The starting design was a small helical binder that lay with two of its helices against phosphoglycerate mutase. All structures and binding effects described here come from computation, and none was measured.

Target sequence: MSKCIMLIRHAEKPHGEDGGVDESGRDDPNSLSVQGWRRAGALVPYFSALAERLHPQVLERPQHILAARPTAMHPSTRPYDTVEGLADRLGVAVDERWSDHDPVDKLAWHLRSLDAPVLVCWRHDDLPKLAKAITTVDEVPENWPSERFDLTWSFRCQAGRWLFQQVPQLLLAGDRLTPVDWPQNRARARQAA

Starting binder: LIEVLKIALEEFEKGNLTVKEFASFVDAQFERYINDGDGDDDDDDVLYFFYYIYQYIYYIINR

Predicted structure:
Amino acid sequence: MSKCIMLIRHAEKPHGEDGGVDESGRDDPNSLSVQGWRRAGALVPYFSALAERLHPQVLERPQHILAARPTAMHPSTRPYDTVEGLADRLGVAVDERWSDHDPVDKLAWHLRSLDAPVLVCWRHDDLPKLAKAITTVDEVPENWPSERFDLTWSFRCQAGRWLFQQVPQLLLAGDRLTPVDWPQNRARARQAA
Amino acid sequence: LIEVLKIALEEFEKGNLTVKEFASFVDAQFERYINDGDGDDDDDDVLYFFYYIYQYIYYIINR
């Protein structure tokens, strides 16, 4: 039924006046900001109930959840922190067996091989590379902007092709209606061709 | 926006959102509307839906 891969960035990290805290409110710069915890909380009803109603045939309720494992180079627990509450609601484990140290092609192959909807919480630096590895037919944005925490990148399999769409979450104040300019290079690409 | 709020209400009534989750979602949508709602501040349909939903939530919490 569902070959649906959904990619999100971890929720808001500490920035400016919004320092990082852990779940108990203690200072933790490797976890989420207060705004990030608001997003993590909003994602629970969003992916468990609302997203598939709001975006039929594009988003689905996840049956698998992956989060980028912390490493020495990237010790942040923010991917896990972003999705832990959702995973608990859905009764699924957060799969942290993968990190940015793994080849993106192997991760993409794993994701495409799942027969159920999967949500992957990742880092913005690596999301475009993973998206390119997943899609077979679409151009994807070259970058995930450092200020955007409010997007879902959706990949649906139709007739063996993995087609890309962006979905603004629109969950918190400041969330934007506009996706990353997916065709930001489309006009330039057509002109160069 | 009205359709987004209707969907959330329906899912809440089905039991797929807790009262806290529903109220938090509505609060966040209201905050977005106020902060982003230039030129449509006089949209009575949107404000009516928020008013109705908040009265409903108040009733549920206080019954």
């Amino acid at each position: 039924m569902s070959k649906c891969i959904m990619l999100i960035r971890h929720a808001e990290k500490p920035h400016g006046e919004d320092g990082g805290v852990d779940e108990s409110g203690r200072d933790d710069p490797n976890s989420l900001s207060v705004q990030g915890w608001r997003r993590a909380g909003a994602l629970v009803p969003y992916f468990s109930a609302l997203a598939e109603r709001l975006h039929p045939q594009v988003l689905e309720r996840p049956q698998h959840i992956l989060a980028a494992r912390p490493t020495a180079m990237h010790p942040s627990t923010r991917p896990y922190d972003t999705v832990e509450g959702l995973a608990d609601r859905l009764g699924v484990a957060v799969d942290e067996r993968w990190s940015d140290h793994d080849p993106v092609d192997k991760l993409a192959w794993h994701l495409r091989s799942l027969d159920a909807p999967v949500l992957v919480c990742w880092r913005h630096d690596d999301l475009p590379k993973l998206a390119k590895a997943i899609t077979t037919v679409d151009e994807v944005p070259e970058n995930w902007p450092s200020e955007r925490f409010d997007l879902t990148w959706s990949f649906r399999c139709q007739a063996g092709r993995w087609l890309f769409q962006q979905v603004p979450q629109l969950l918190l104040a400041g969330d934007r209606l506009t996706p990353v300019d997916w065709p930001q290079n489309r006009a330039r690409a057509r002109q160069a061709a | 926006l009205i359709e987004v709020l209707k969907i959330a209400l329906e899912e809440f009534e089905k039991g797929n959102l807790t009262v806290k989750e529903f109220a938090s979602f509505v609060d966040a949508q209201f905050e977005r509307y106020i902060n982003d709602g230039d030129g449509d501040d006089d949209d009575d349909d949107v404000l009516y839906f928020f008013y109705y939903i908040y009265q409903y939530i108040y009733y549920i919490i206080n019954r």

On the binder's first helix, Val4 and Ile7 rested against target Leu54, while Glu10 and Glu11 formed salt bridges with target Arg53. On the second, Glu21 and Glu31 paired with target Arg89 and Arg38, and Phe25, Gln29 and Arg32 met a target loop containing Leu170, Leu171 and Leu172. Each variant was compared with the template, meaning the best design up to that point.

## Variant 1

The first replacements evaluated were Glu10Tyr and Asn35Phe, and the resulting binder was predicted to be looser than the template. Phe35 lay against target Ala173 and Gly174, where asparagine had only grazed Ala173, but Tyr10 gave up the salt bridge to Arg53 and found no other lasting partner. Losing the charge pair may have outweighed the new packing, though the two were not tested separately.

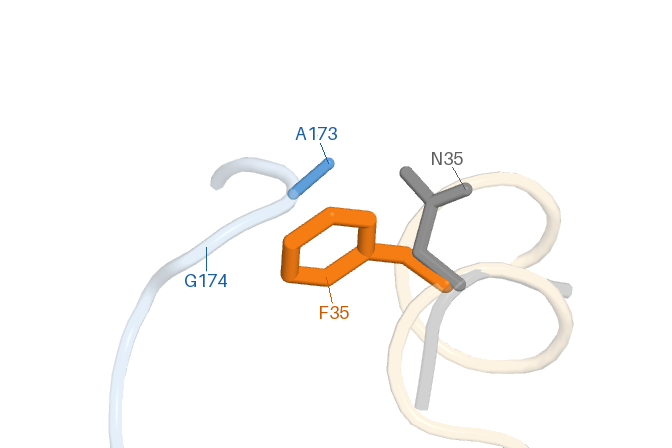
Asn35Phe beside target Ala173 and Gly174, with the old side chain gray, the new one orange and target residues blue. In every panel, a dashed line is a polar contact in that particular model; the text follows the consensus of the predictions, so the two can differ.

## Variant 2

Ser24Phe with Ala28Asn, set against the template, gave stronger predicted binding. Ser24 had made no lasting contact, whereas the phenylalanine ring covered target Gly41 and Ala42, small residues that leave room on a helix surface for a bulky partner. Asn28 settled against target Leu172, which alanine had only brushed. Elsewhere, binder Ala8, Asn16 and Leu17 gained contacts with target Leu50, Arg89 and Ala49, respectively. Both replacements were carried into the new template.

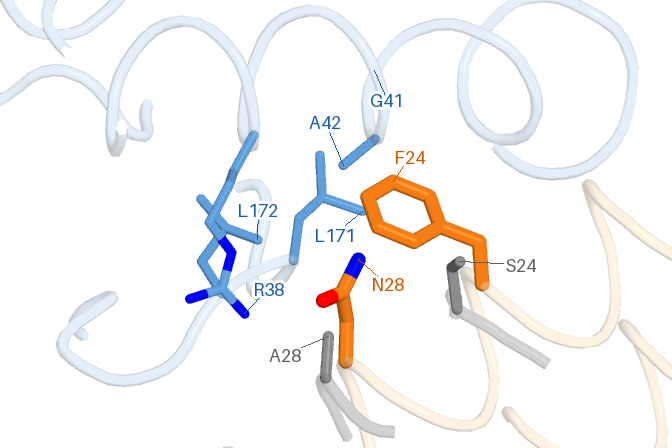
Ser24Phe and Ala28Asn with target Arg38, Gly41, Ala42, Leu171 and Leu172.

## Variant 3

Introduced together, Val4Ala, Ala8Ser and Phe24Leu were a predicted setback for binding. Ala4 hardly reached target Leu54, polar Ser8 hardly reached Leu50, and Leu24 lost the ring's hold on Gly41 and Ala42. Nonpolar packing thinned at all three places, so none could be singled out.

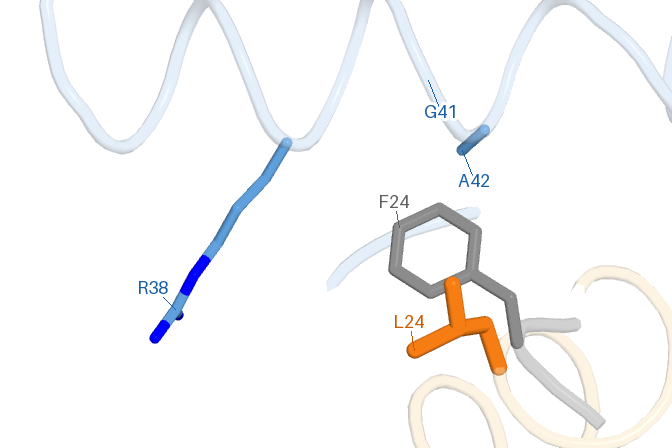
Phe24Leu near target Arg38, Gly41 and Ala42.

## Variant 4

For Asn35Lys, binding was expected to be on par with the template's. Lysine lay against target Ala173 as asparagine had, and binder Glu31 also picked up contact there, without evident benefit. The template kept Asn35.

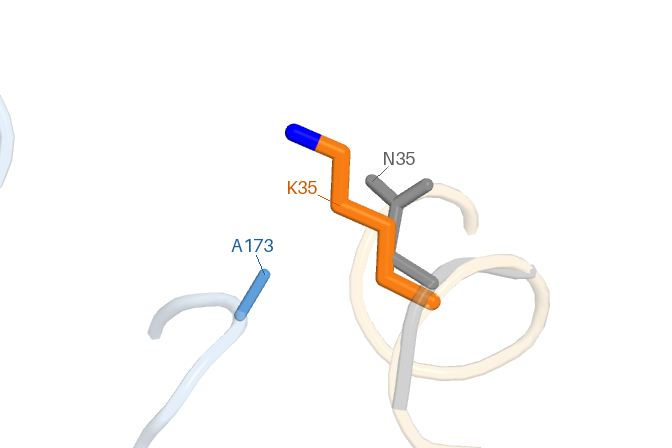
Asn35Lys beside target Ala173.

## Variant 5

Ile7Asp, Asn28Ile and Gln29Asp left the binder holding the target far less tightly in the prediction. It could not be placed reliably, so only the old contacts offer clues. Ile7 had rested on target Arg53 and Leu54, Asn28 had touched Leu172, and Gln29 had hydrogen-bonded to the Leu170 backbone. Aspartate is a poor neighbor for leucine and lacks glutamine's reach and amide donor, so either aspartate could have contributed.

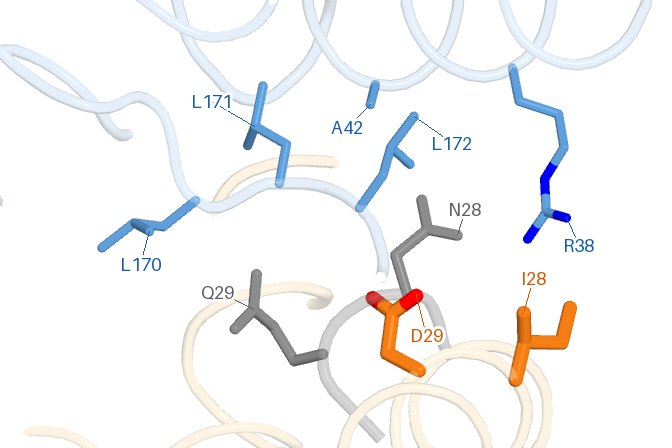
Asn28Ile and Gln29Asp, laid onto the template's pose, with target Arg38, Ala42 and Leu170 to Leu172.

## Variant 6

The short version for Glu10Tyr, Lys14Leu and Gln29Glu was much worse predicted binding. Again the binder's placement was uncertain. Leu14 removed a positive charge close to target Arg53, which in principle should help, but Tyr10 removed a salt bridge to that same arginine. Glu29, though shaped like glutamine, cannot normally donate a hydrogen bond, and may have forfeited the link to the Leu170 backbone.

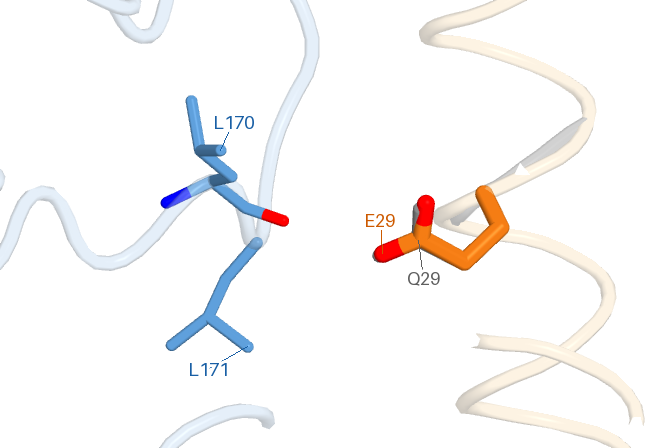
Gln29Glu, laid onto the template's pose, near target Leu170 and Leu171.

## Variant 7

Next came Asn28Ala and Arg32Tyr, and the resulting binder was modelled as far looser than the template. Arginine's long, flexible side chain had spanned target Leu170, Leu171 and Leu172, while the stiffer tyrosine kept only Leu170. Ala28 touched Leu171 instead of Leu172. Binder Phe24 and Phe25 gained contacts on this loop, but Ala8, Leu17 and Glu21 lost contacts elsewhere, suggesting that the whole binder had shifted.

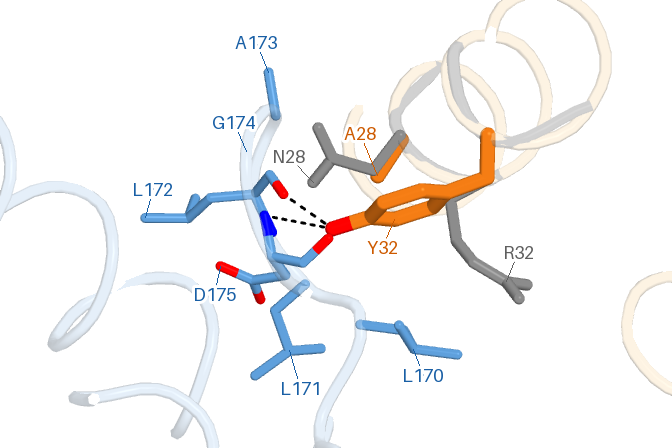
Arg32Tyr and Asn28Ala, with the old binder laid onto the new pose, beside target Leu170 to Asp175.

## Variant 8

Against the template, Leu1Met, Val4Thr and Gly39Asp gave stronger computed binding. Threonine, branched like valine, kept the packing on target Leu54, and binder positions 1 and 39 had no lasting contact before or after. The contacts did not explain the gain. All three replacements joined the template.

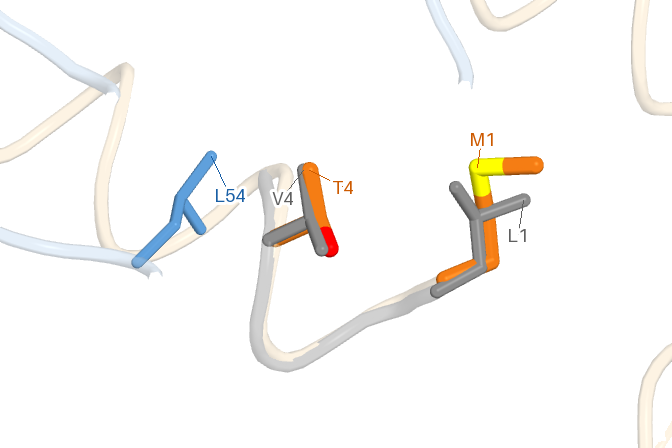
Val4Thr and Leu1Met, with target Leu54.

## Variant 9

Introduced into this binder, Phe24Ser, Asn28Glu and Asn35Leu were a large predicted setback. Phe24 had been covering target Arg38 as well as Gly41 and Ala42, and serine held none of them. Glu28 turned asparagine's hydrogen bond with Arg38 into a salt bridge and still touched Leu172, while Leu35, like asparagine, only skimmed Ala173. Binder Ala8 and Leu17 also came away from target Leu50. Loss of the ring was a plausible cause, consistent with variant 3, although neither variant isolated it.

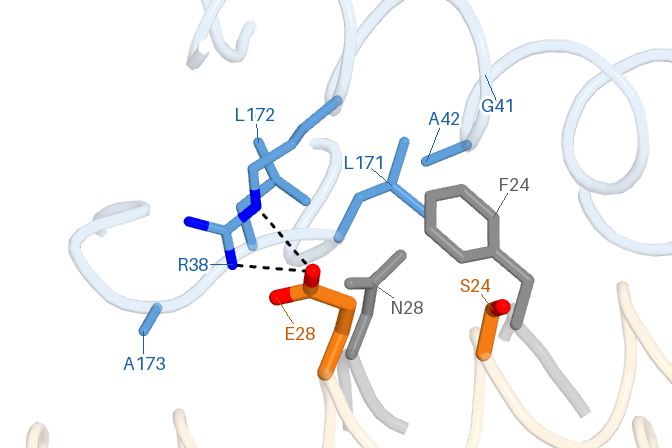
Asn28Glu and Phe24Ser with target Arg38, Gly41, Ala42 and Leu171 to Ala173.

## Variant 10

For Glu11Asp, binding was expected to be far weaker than the template's. Glu11 had packed against target Leu50 and Arg53 while forming a salt bridge with the latter, and with aspartate the binder had no dependable placement. This lone replacement kept the charge and removed just one methylene group, so side-chain length was probably essential for that double role.

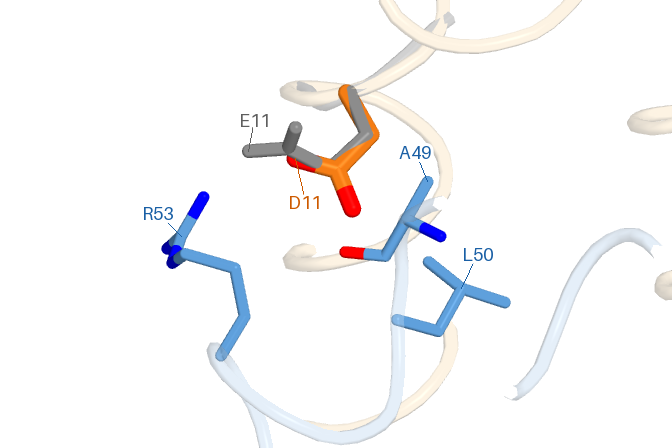
Glu11Asp, laid onto the template's pose, near target Ala49, Leu50 and Arg53.

## Variant 11

Asn35Lys, tried on the current template, probably left the binder holding the target more tightly, according to the prediction. Here asparagine only grazed target Ala173, and lysine's longer chain packed against it. In variant 4 asparagine had already made that contact, which may be why the same replacement was neutral then. Lys35 was carried forward.

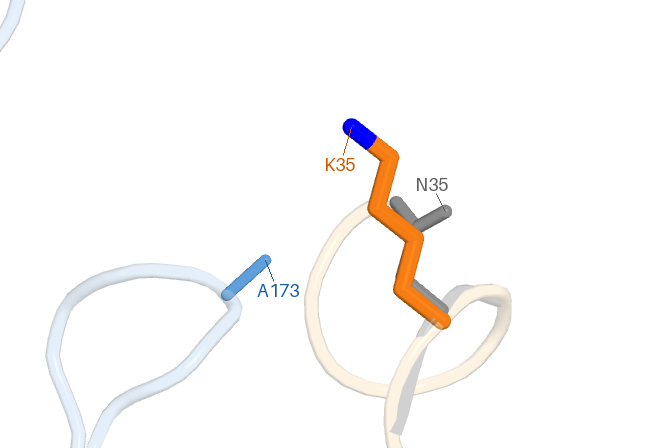
Asn35Lys next to target Ala173.

## Variant 12

The short version for Ile7Val with Asp40Ser was no real change in predicted binding. Valine preserved the packing on target Arg53 and Leu54, and binder loop position 40 made no lasting contact with either side chain. Neither replacement was kept.

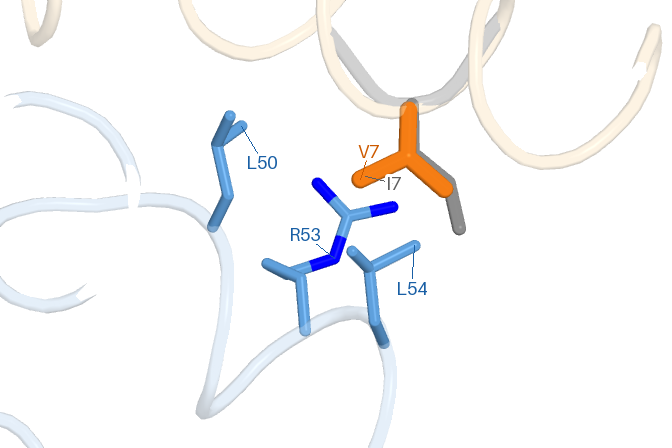
Ile7Val with target Leu50, Arg53 and Leu54.

## Variant 13

Ile7Val was then evaluated alone, and the resulting binder was predicted to be about as tight as the template. The contacts with target Arg53 and Leu54 again survived, suggesting that a slightly smaller branched hydrophobe was enough. The template retained Ile7.

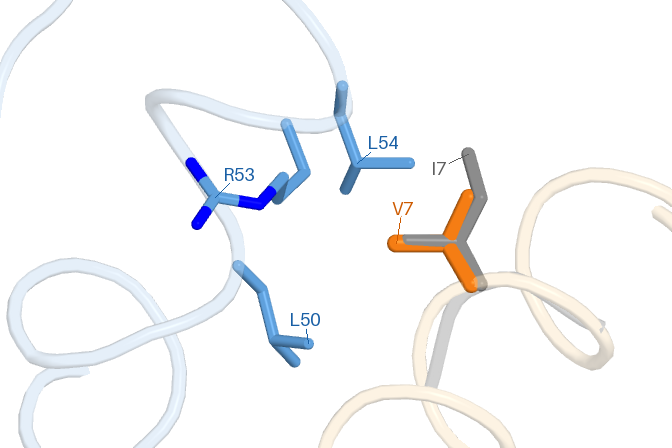
Ile7Val against target Leu50, Arg53 and Leu54.

## Variant 14

Phe49Leu, compared with the template, gave equivalent computed binding. This position on the binder's third helix did not engage the target in either form. Binder Phe24 lost its contact with target Arg38 at no apparent cost, and the template stayed as it was.

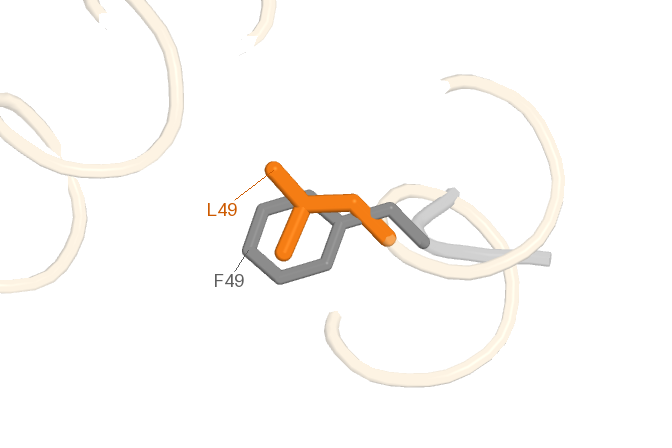
Phe49Leu, with no target residue close enough to be drawn.

## Variant 15

Introduced into the same helix, Val46Ile was predicted to be neutral for binding. Neither side chain had steady contact with the target, so the added carbon presumably had nothing to offer the interface. It was not kept.

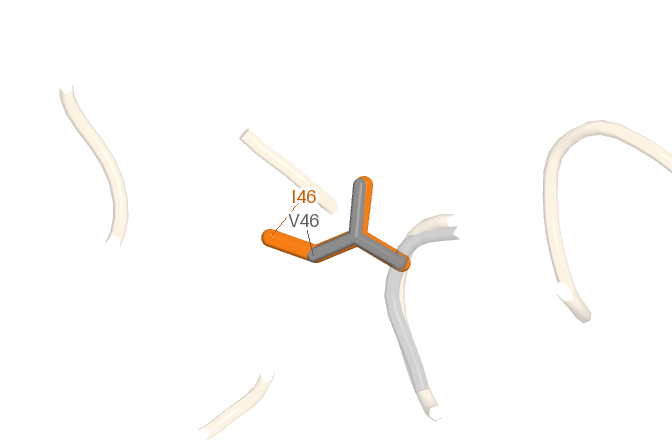
Val46Ile, with no target residue near enough to show.

## The final design

The best design was variant 11, carrying Leu1Met, Val4Thr, Ser24Phe, Ala28Asn, Asn35Lys and Gly39Asp. It was predicted to bind far better than the starting design, with a confidently modelled interface.

Final binder: MIETLKIALEEFEKGNLTVKEFAFFVDNQFERYIKDGDDDDDDDDVLYFFYYIYQYIYYIINR

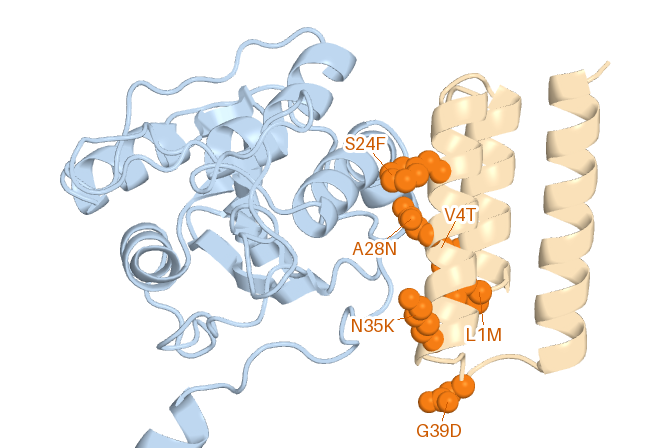
The final complex, with the target pale blue, the binder pale orange and side chains that differ from the start as orange spheres.

Along the binder's first helix, the predictions favor branched side chains at positions 4 and 7 against target Leu54, alanine at 8 against Leu50, and glutamates at 10 and 11 for Arg53. Along the second, they favor an aromatic ring at 24 over target Gly41 and Ala42, and asparagine at 28 between Arg38 and Leu172. The target's leucine-rich loop appears best served by glutamine at 29 for its backbone, arginine at 32 across its side chains and, in the final setting, lysine at 35 on Ala173. Binder Glu21 and Glu31 supply salt bridges to target Arg89 and Arg38, but were never varied.

The clearest thing to avoid is shortening Glu11. On the weaker evidence of combined replacements, the predictions also argue against shrinking Phe24, placing an acid at 7 or 29, and putting tyrosine at 10 or 32.